# A nanobody against a Nitrospira tetratricopeptide repeat protein

The target is a tetratricopeptide repeat protein from Nitrospira sp., possibly a single domain of it.

Target sequence: MTIKNGDAPDNISCVNRLTIQDCLERLRQLTDTLALCPTDIITRCELAALLERLGQHEEALANWNAALSSQPNNLMAREGSARCRQWMGRSLQFPS

Starting nanobody, numbered sequentially along the chain: QVQLQESGGGLVQPGGSLRLSCAASGSISSFNGMGWYRQPPGKQREWVATIFSSGTIIYADSVKGRFAISRDNAKNTVYLQMNDLKPEDTAVYYCNAISANGSSWGQGTQVTVSS

Every structure and outcome here reflects how a prediction model sees the interface, and none comes from a laboratory measurement.

## The CDR3 loop

The first variant carries Ala100Pro, at a position in the binder's CDR3 that has no steady contact with the target. The calculation favors it, and it becomes the incumbent. Pro100 only grazes the target's Thr31 and Ala35, but hydrogen bonds appear elsewhere, from the binder's Tyr37 to the target's Arg28 and from the backbone of its Trp47 to the target's Gln21. Proline restricts the backbone, so it may help by steadying the loop.

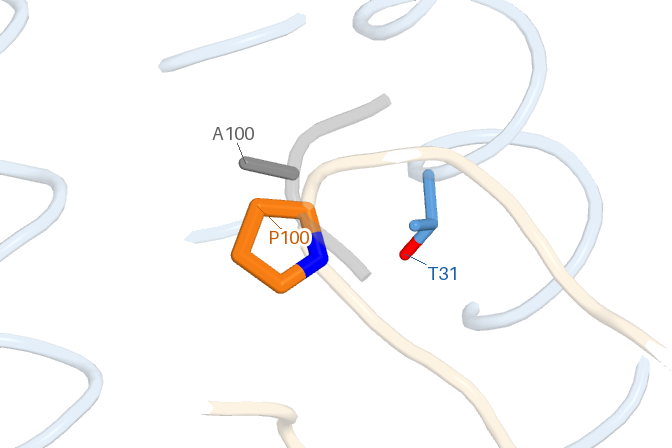
Ala100Pro beside the target's Thr31, with the old side chain gray, the new one orange and target residues blue. Each close-up shows one of several predicted models, with close polar atoms joined by dashes; the description keeps to bonds found in a majority of the models.

Ser103Ala alters a binder serine that lies against the target's Arg28 and hydrogen-bonds to its Asp32 through both backbone and side chain. This mutation is predicted to destabilize the complex greatly. The model cannot place the variant with confidence. Alanine is serine without the hydroxyl, so the side-chain bond to the carboxylate is probably important.

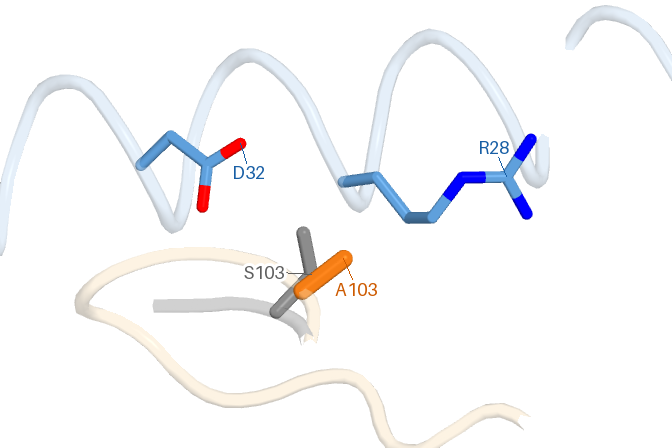
Ser103Ala near the target's Arg28 and Asp32, with the variant superimposed on the incumbent's pose.

Pro100Ile and Asn101Ser come together. The binder's proline brushes the target's Thr31 and Ala35, and its asparagine brushes Ala35 alone. The pair is disfavored by the calculation, and no reliable pose emerges. Losing proline's rigidity could contribute, but such light contacts explain little, and neither mutation can be singled out.

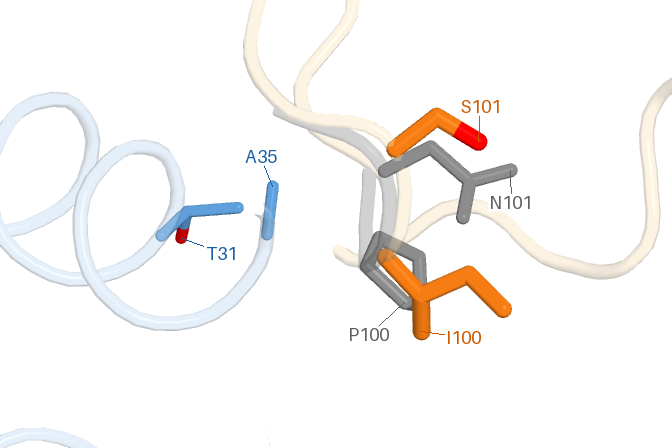
Pro100Ile and Asn101Ser near the target's Thr31 and Ala35.

Ile98Trp and Ser99Leu enlarge two CDR3 side chains. Ile98 rests on the target's Leu27, Arg28 and Thr31, while Ser99 just reaches Thr31. Predicted stability is about the same, so the incumbent stays. Trp98 retains only Leu27, Leu99 still skims Thr31, and the binder's Asn32 gains contact with the target's Glu59. Losses and gains may cancel.

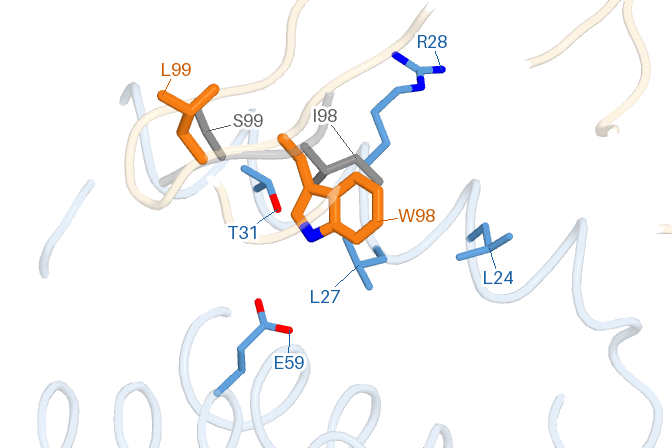
Ile98Trp and Ser99Leu with the target's Leu24, Leu27, Arg28, Thr31 and Glu59.

## CDR2 and the base of CDR3

The next variant combines Ser53His with Asn96Gln. In CDR2, Ser53 hydrogen-bonds to the target's Glu59, and in CDR3, Asn96 lightly touches the target's Arg28. The calculation strongly disfavors the combination and finds no dependable arrangement of the two proteins. Both side chains grow, and either might crowd the interface.

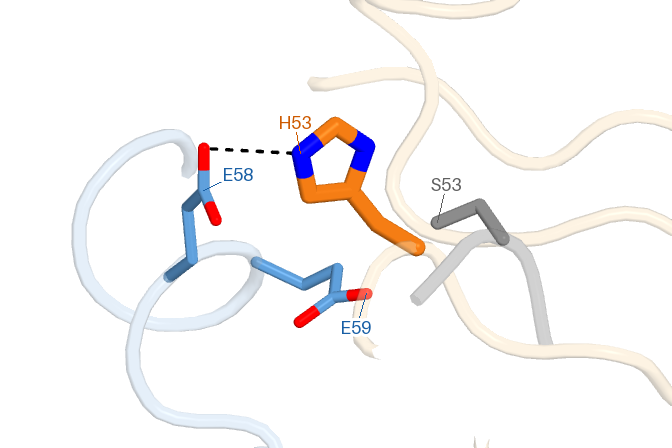
Ser53His near the target's Glu58 and Glu59.

Asn96Gln is then made alone, at the same light contact with the target's Arg28. It too is predicted to destabilize the complex severely, and its pose is uncertain. Glutamine keeps the amide but adds a methylene, which suggests that reach matters beside this arginine. The mutation suffices to account for the preceding result, leaving the effect of the binder's His53 unknown.

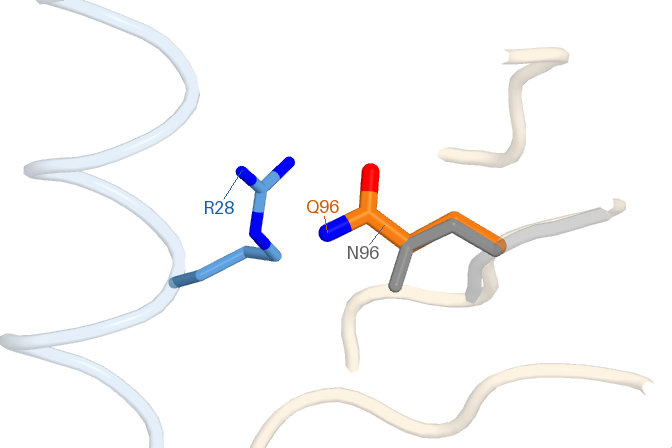
Asn96Gln beside the target's Arg28, with the variant overlaid on the incumbent's pose.

Phe52Val replaces a CDR2 ring that covers the target's Leu24, Leu54 and Gln56. The variant is heavily disfavored by the calculation and cannot be docked convincingly. Valine is also hydrophobic, but it is probably too short to span the two leucines.

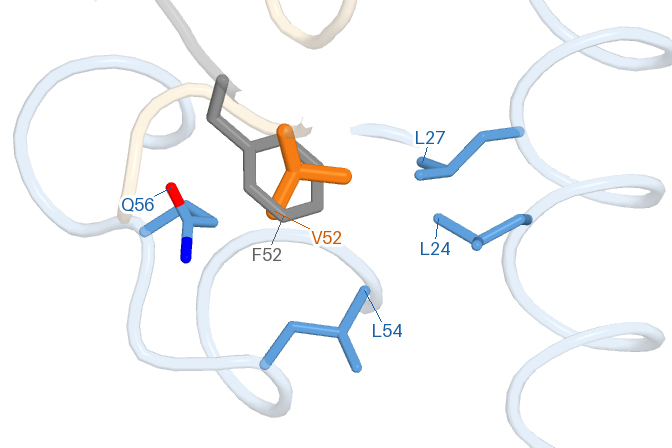
Phe52Val with the target's Leu24, Leu27, Leu54 and Gln56.

## The three loops and the target's nonpolar face

Gly33Leu adds a side chain in CDR1 where the binder has no steady contact, while Pro100Ala removes the proline that grazes the target's Thr31 and Ala35. The calculation rates the pair about level with the incumbent, which is retained. The nanobody now sits differently, with Leu33 against the target's Thr31 and Leu47, and Ala100 against its Ala66. Because the pose changes, the tie says little about either mutation in the original arrangement.

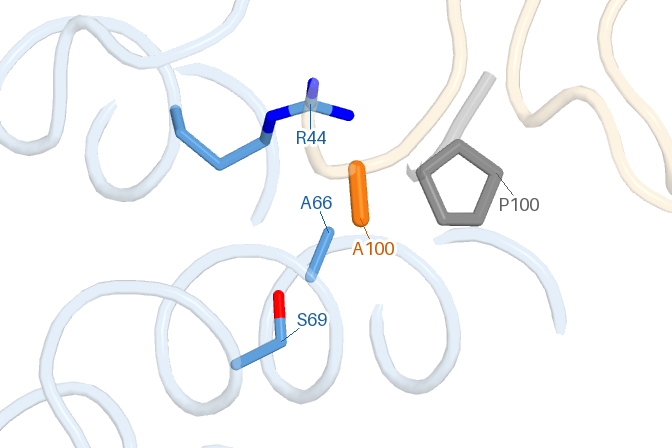
Pro100Ala with the target's Arg44, Ala66 and Ser69, the earlier binder superimposed on the new pose.

Phe52Asn and Ser54Asn change two CDR2 residues: the ring lying on the target's Leu24, Leu54 and Gln56, and a serine hydrogen-bonded to that same Gln56. A large destabilization is predicted, with no trustworthy pose. A small polar amide is a poor match for leucines, and the valine result makes loss of the ring a likely cause, although this pair cannot separate the two effects.

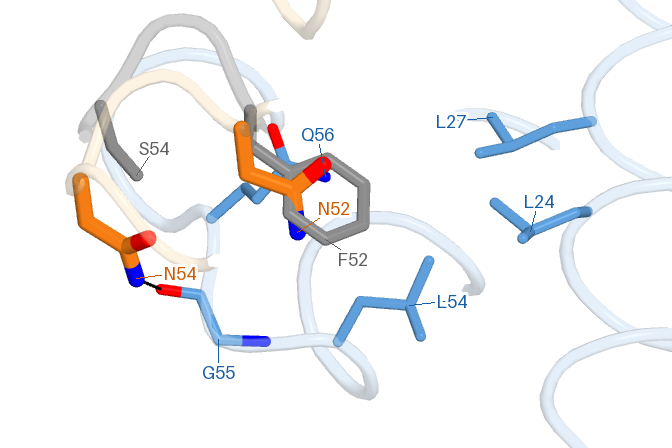
Phe52Asn and Ser54Asn with the target's Leu24, Leu27, Leu54, Gly55 and Gln56.

Ser54Ile changes only the binder's serine that bonds to the target's Gln56. The calculation disfavors it by a wide margin and leaves its placement unresolved. Isoleucine offers no side-chain hydrogen bond, and its branched hydrocarbon probably suits this polar target loop poorly.

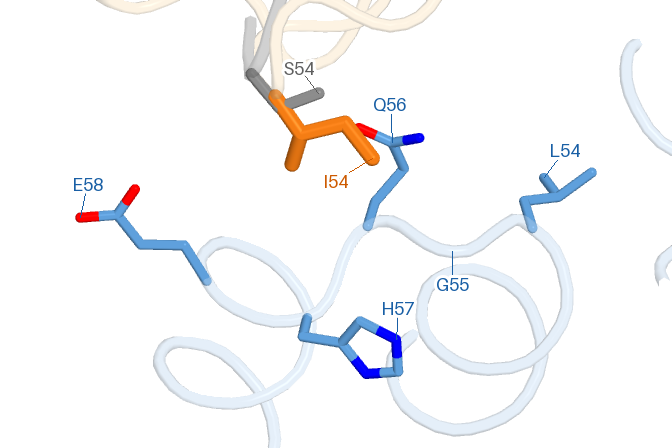
Ser54Ile beside target residues Leu54 to Glu58, with the variant laid over the incumbent's pose.

Thr50Ile affects a CDR2 residue that rests on the target's Leu24. It is predicted neither to stabilize nor to destabilize the complex appreciably, and it is not kept. Ile50 meets the same leucine. Both side chains are beta-branched, so this contact seems to depend on shape more than on the hydroxyl.

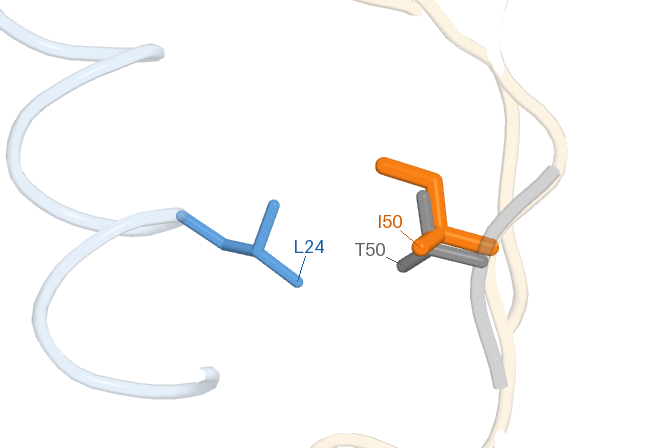
Thr50Ile against the target's Leu24.

## Polar contacts and their neighbors

Ser103Thr returns to the binder's serine that touches the target's Arg28 and bonds to its Asp32. The calculation has no clear preference, and serine stays. Thr103 preserves the Arg28 contact and the hydrogen bonding, and adds packing against the target's Thr31 and Asp32. Set beside alanine, it suggests that the hydroxyl matters and an extra methyl is merely tolerated.

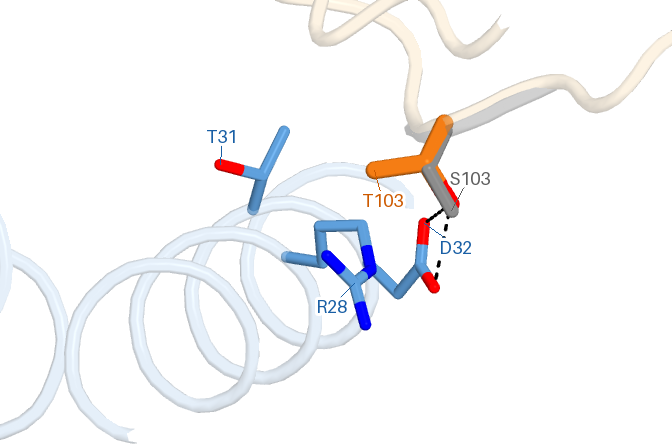
Ser103Thr with the target's Arg28, Thr31 and Asp32.

Ser54Asn is now paired with Asn101Leu. The binder's Ser54 bonds to the target's Gln56, and its Asn101 skims the target's Ala35. Together the mutations are predicted to stabilize the complex, and both enter the incumbent. Asn54 bonds to Gln56 through side chain and backbone and also reaches the backbone of the target's Gly55, while Leu101 still only skims Ala35. An amide both donates and accepts hydrogen bonds, making Asn54 a plausible contributor, though it is never tested alone. The result also points to Phe52Asn as the main liability in the earlier pair.

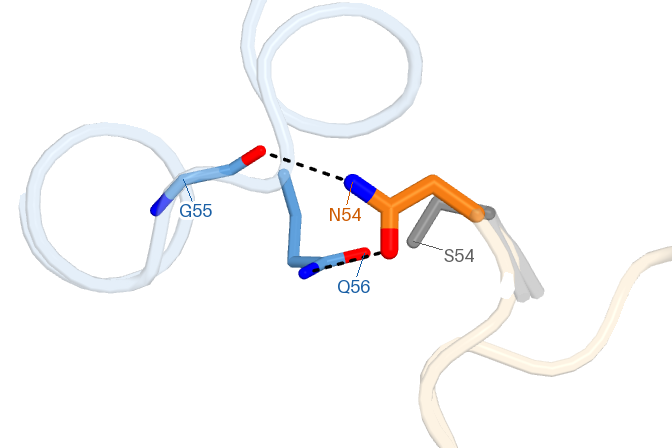
Ser54Asn beside the target's Gly55 and Gln56.

Ile58Met and Ser103Asp follow. In CDR2, Ile58 makes a glancing contact with the target's Ile20, while Ser103 still engages the target's Arg28 and Asp32. This variant is disfavored by the calculation. Met58 packs against Ile20, and Asp103 forms a salt bridge with Arg28 while keeping the backbone bond to Asp32. However, the side-chain bond is lost and two carboxylates now lie close together. Their repulsion may outweigh the gains, though the methionine's share is unknown.

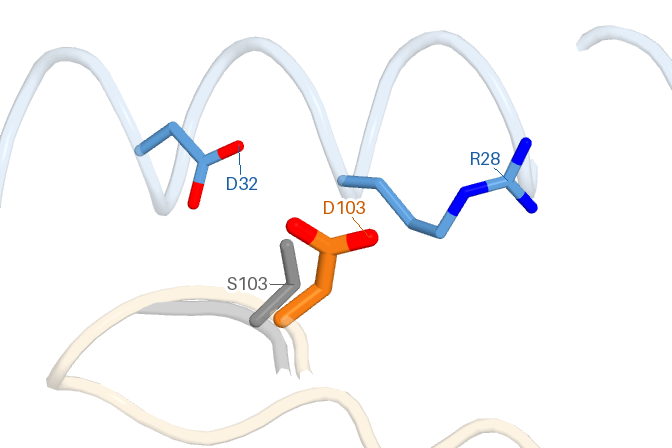
Ser103Asp with the target's Arg28 and Asp32.

Ser53Gly removes a binder side chain that packs against the target's Glu59 and hydrogen-bonds to it. The calculation favors this variant, which takes over as the incumbent. Gly53 only brushes the target's Gln56 and Glu59, but the binder's neighboring Asn54 now packs against Gln56. Glycine's backbone freedom may let CDR2 settle closer to the target loop, repaying the lost bond.

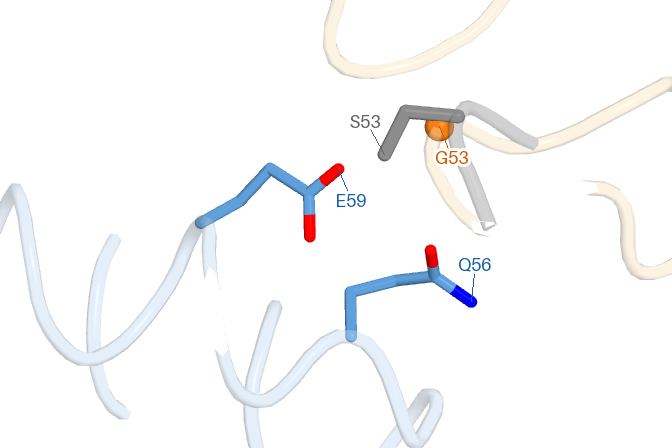
Ser53Gly near the target's Gln56 and Glu59.

Ser103Gln puts a longer polar side chain where the binder's serine meets the target's Arg28 and Asp32. The complex is predicted to be sharply destabilized, and the model settles on no credible pose. Glutamine can form hydrogen bonds, but its amide probably lies too far out to replace the hydroxyl of serine or threonine.

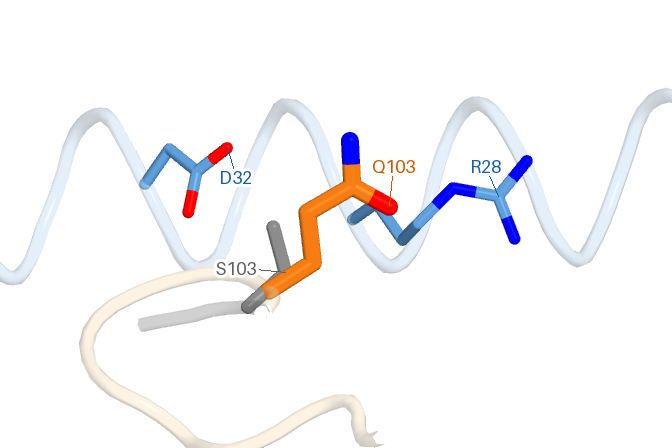
Ser103Gln near the target's Arg28 and Asp32, with the variant superimposed on the incumbent's pose.

Asn32Leu and Ile58Val are made together. In CDR1, Asn32 lies against the target's Leu51, and in CDR2, Ile58 just reaches the target's Ile20. The pair is predicted to stabilize the complex and becomes the incumbent. Leu32 contacts both Leu51 and the target's Glu59, Val58 packs against Ile20, and the binder's Asn96 gains a hydrogen bond to the target's Arg28. Leucine should suit Leu51 better than an amide does, but the credit cannot be divided between the mutations.

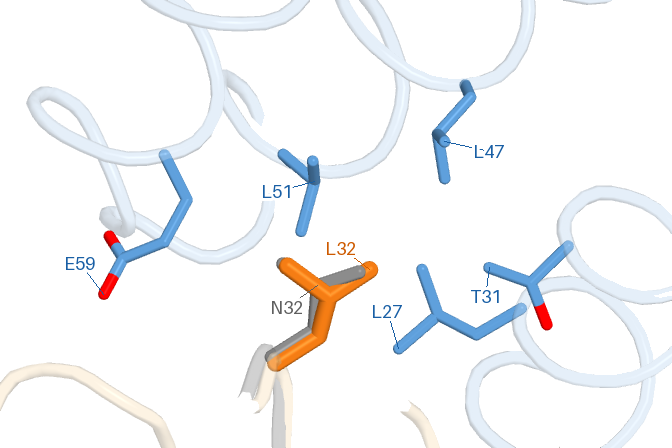
Asn32Leu with the target's Leu27, Thr31, Leu47, Leu51 and Glu59.

## The assembled interface

This incumbent is the best design overall, carrying Asn32Leu, Ser53Gly, Ser54Asn, Ile58Val, Ala100Pro and Asn101Leu. The calculation strongly favors it over the starting nanobody and predicts its interface with confidence.

Final sequence: QVQLQESGGGLVQPGGSLRLSCAASGSISSFLGMGWYRQPPGKQREWVATIFGNGTIVYADSVKGRFAISRDNAKNTVYLQMNDLKPEDTAVYYCNAISPLGSSWGQGTQVTVSS

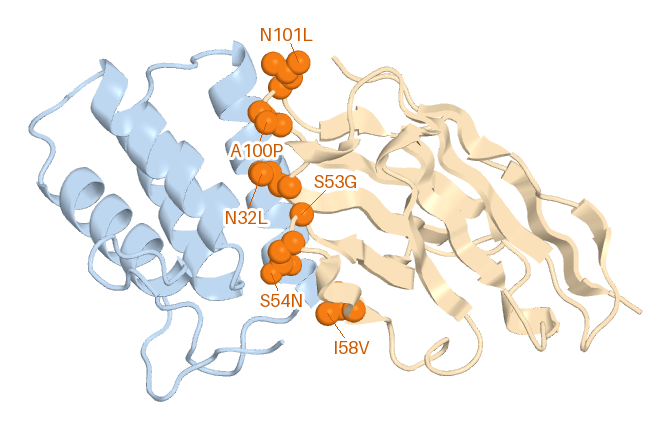
The whole final complex, with the target pale blue, the binder pale orange and side chains that differ from the start as orange spheres.

## What the predictions favor

On the target's nonpolar face, the predictions favor a large hydrophobic side chain at binder position 52, where phenylalanine covers Leu24 and Leu54. Around it, the binder's Trp47, Thr50 and Val58 meet the target's Ile20, Gln21 and Leu24, and its Leu32 meets the target's Leu51. Shrinking the ring is disfavored, while isoleucine at position 50 brings no gain.

The target's Arg28 is surrounded by the binder's Tyr37, Asn96, Ile98, Ser103 and Trp105. Here the predictions favor short polar residues: asparagine at 96, and serine or threonine at 103 to bond with the target's Asp32. Glutamine at either position and alanine at 103 are best avoided, as probably is a negative charge beside Asp32.

At the target's Gly55 and Gln56, the predictions favor a small hydrogen-bonding side chain at binder position 54 over isoleucine. They also favor glycine at 53, whose backbone bonds to Gln56 in the final model, and proline at 100 in CDR3. Both residues probably serve the binder by shaping the loops that carry its contacts.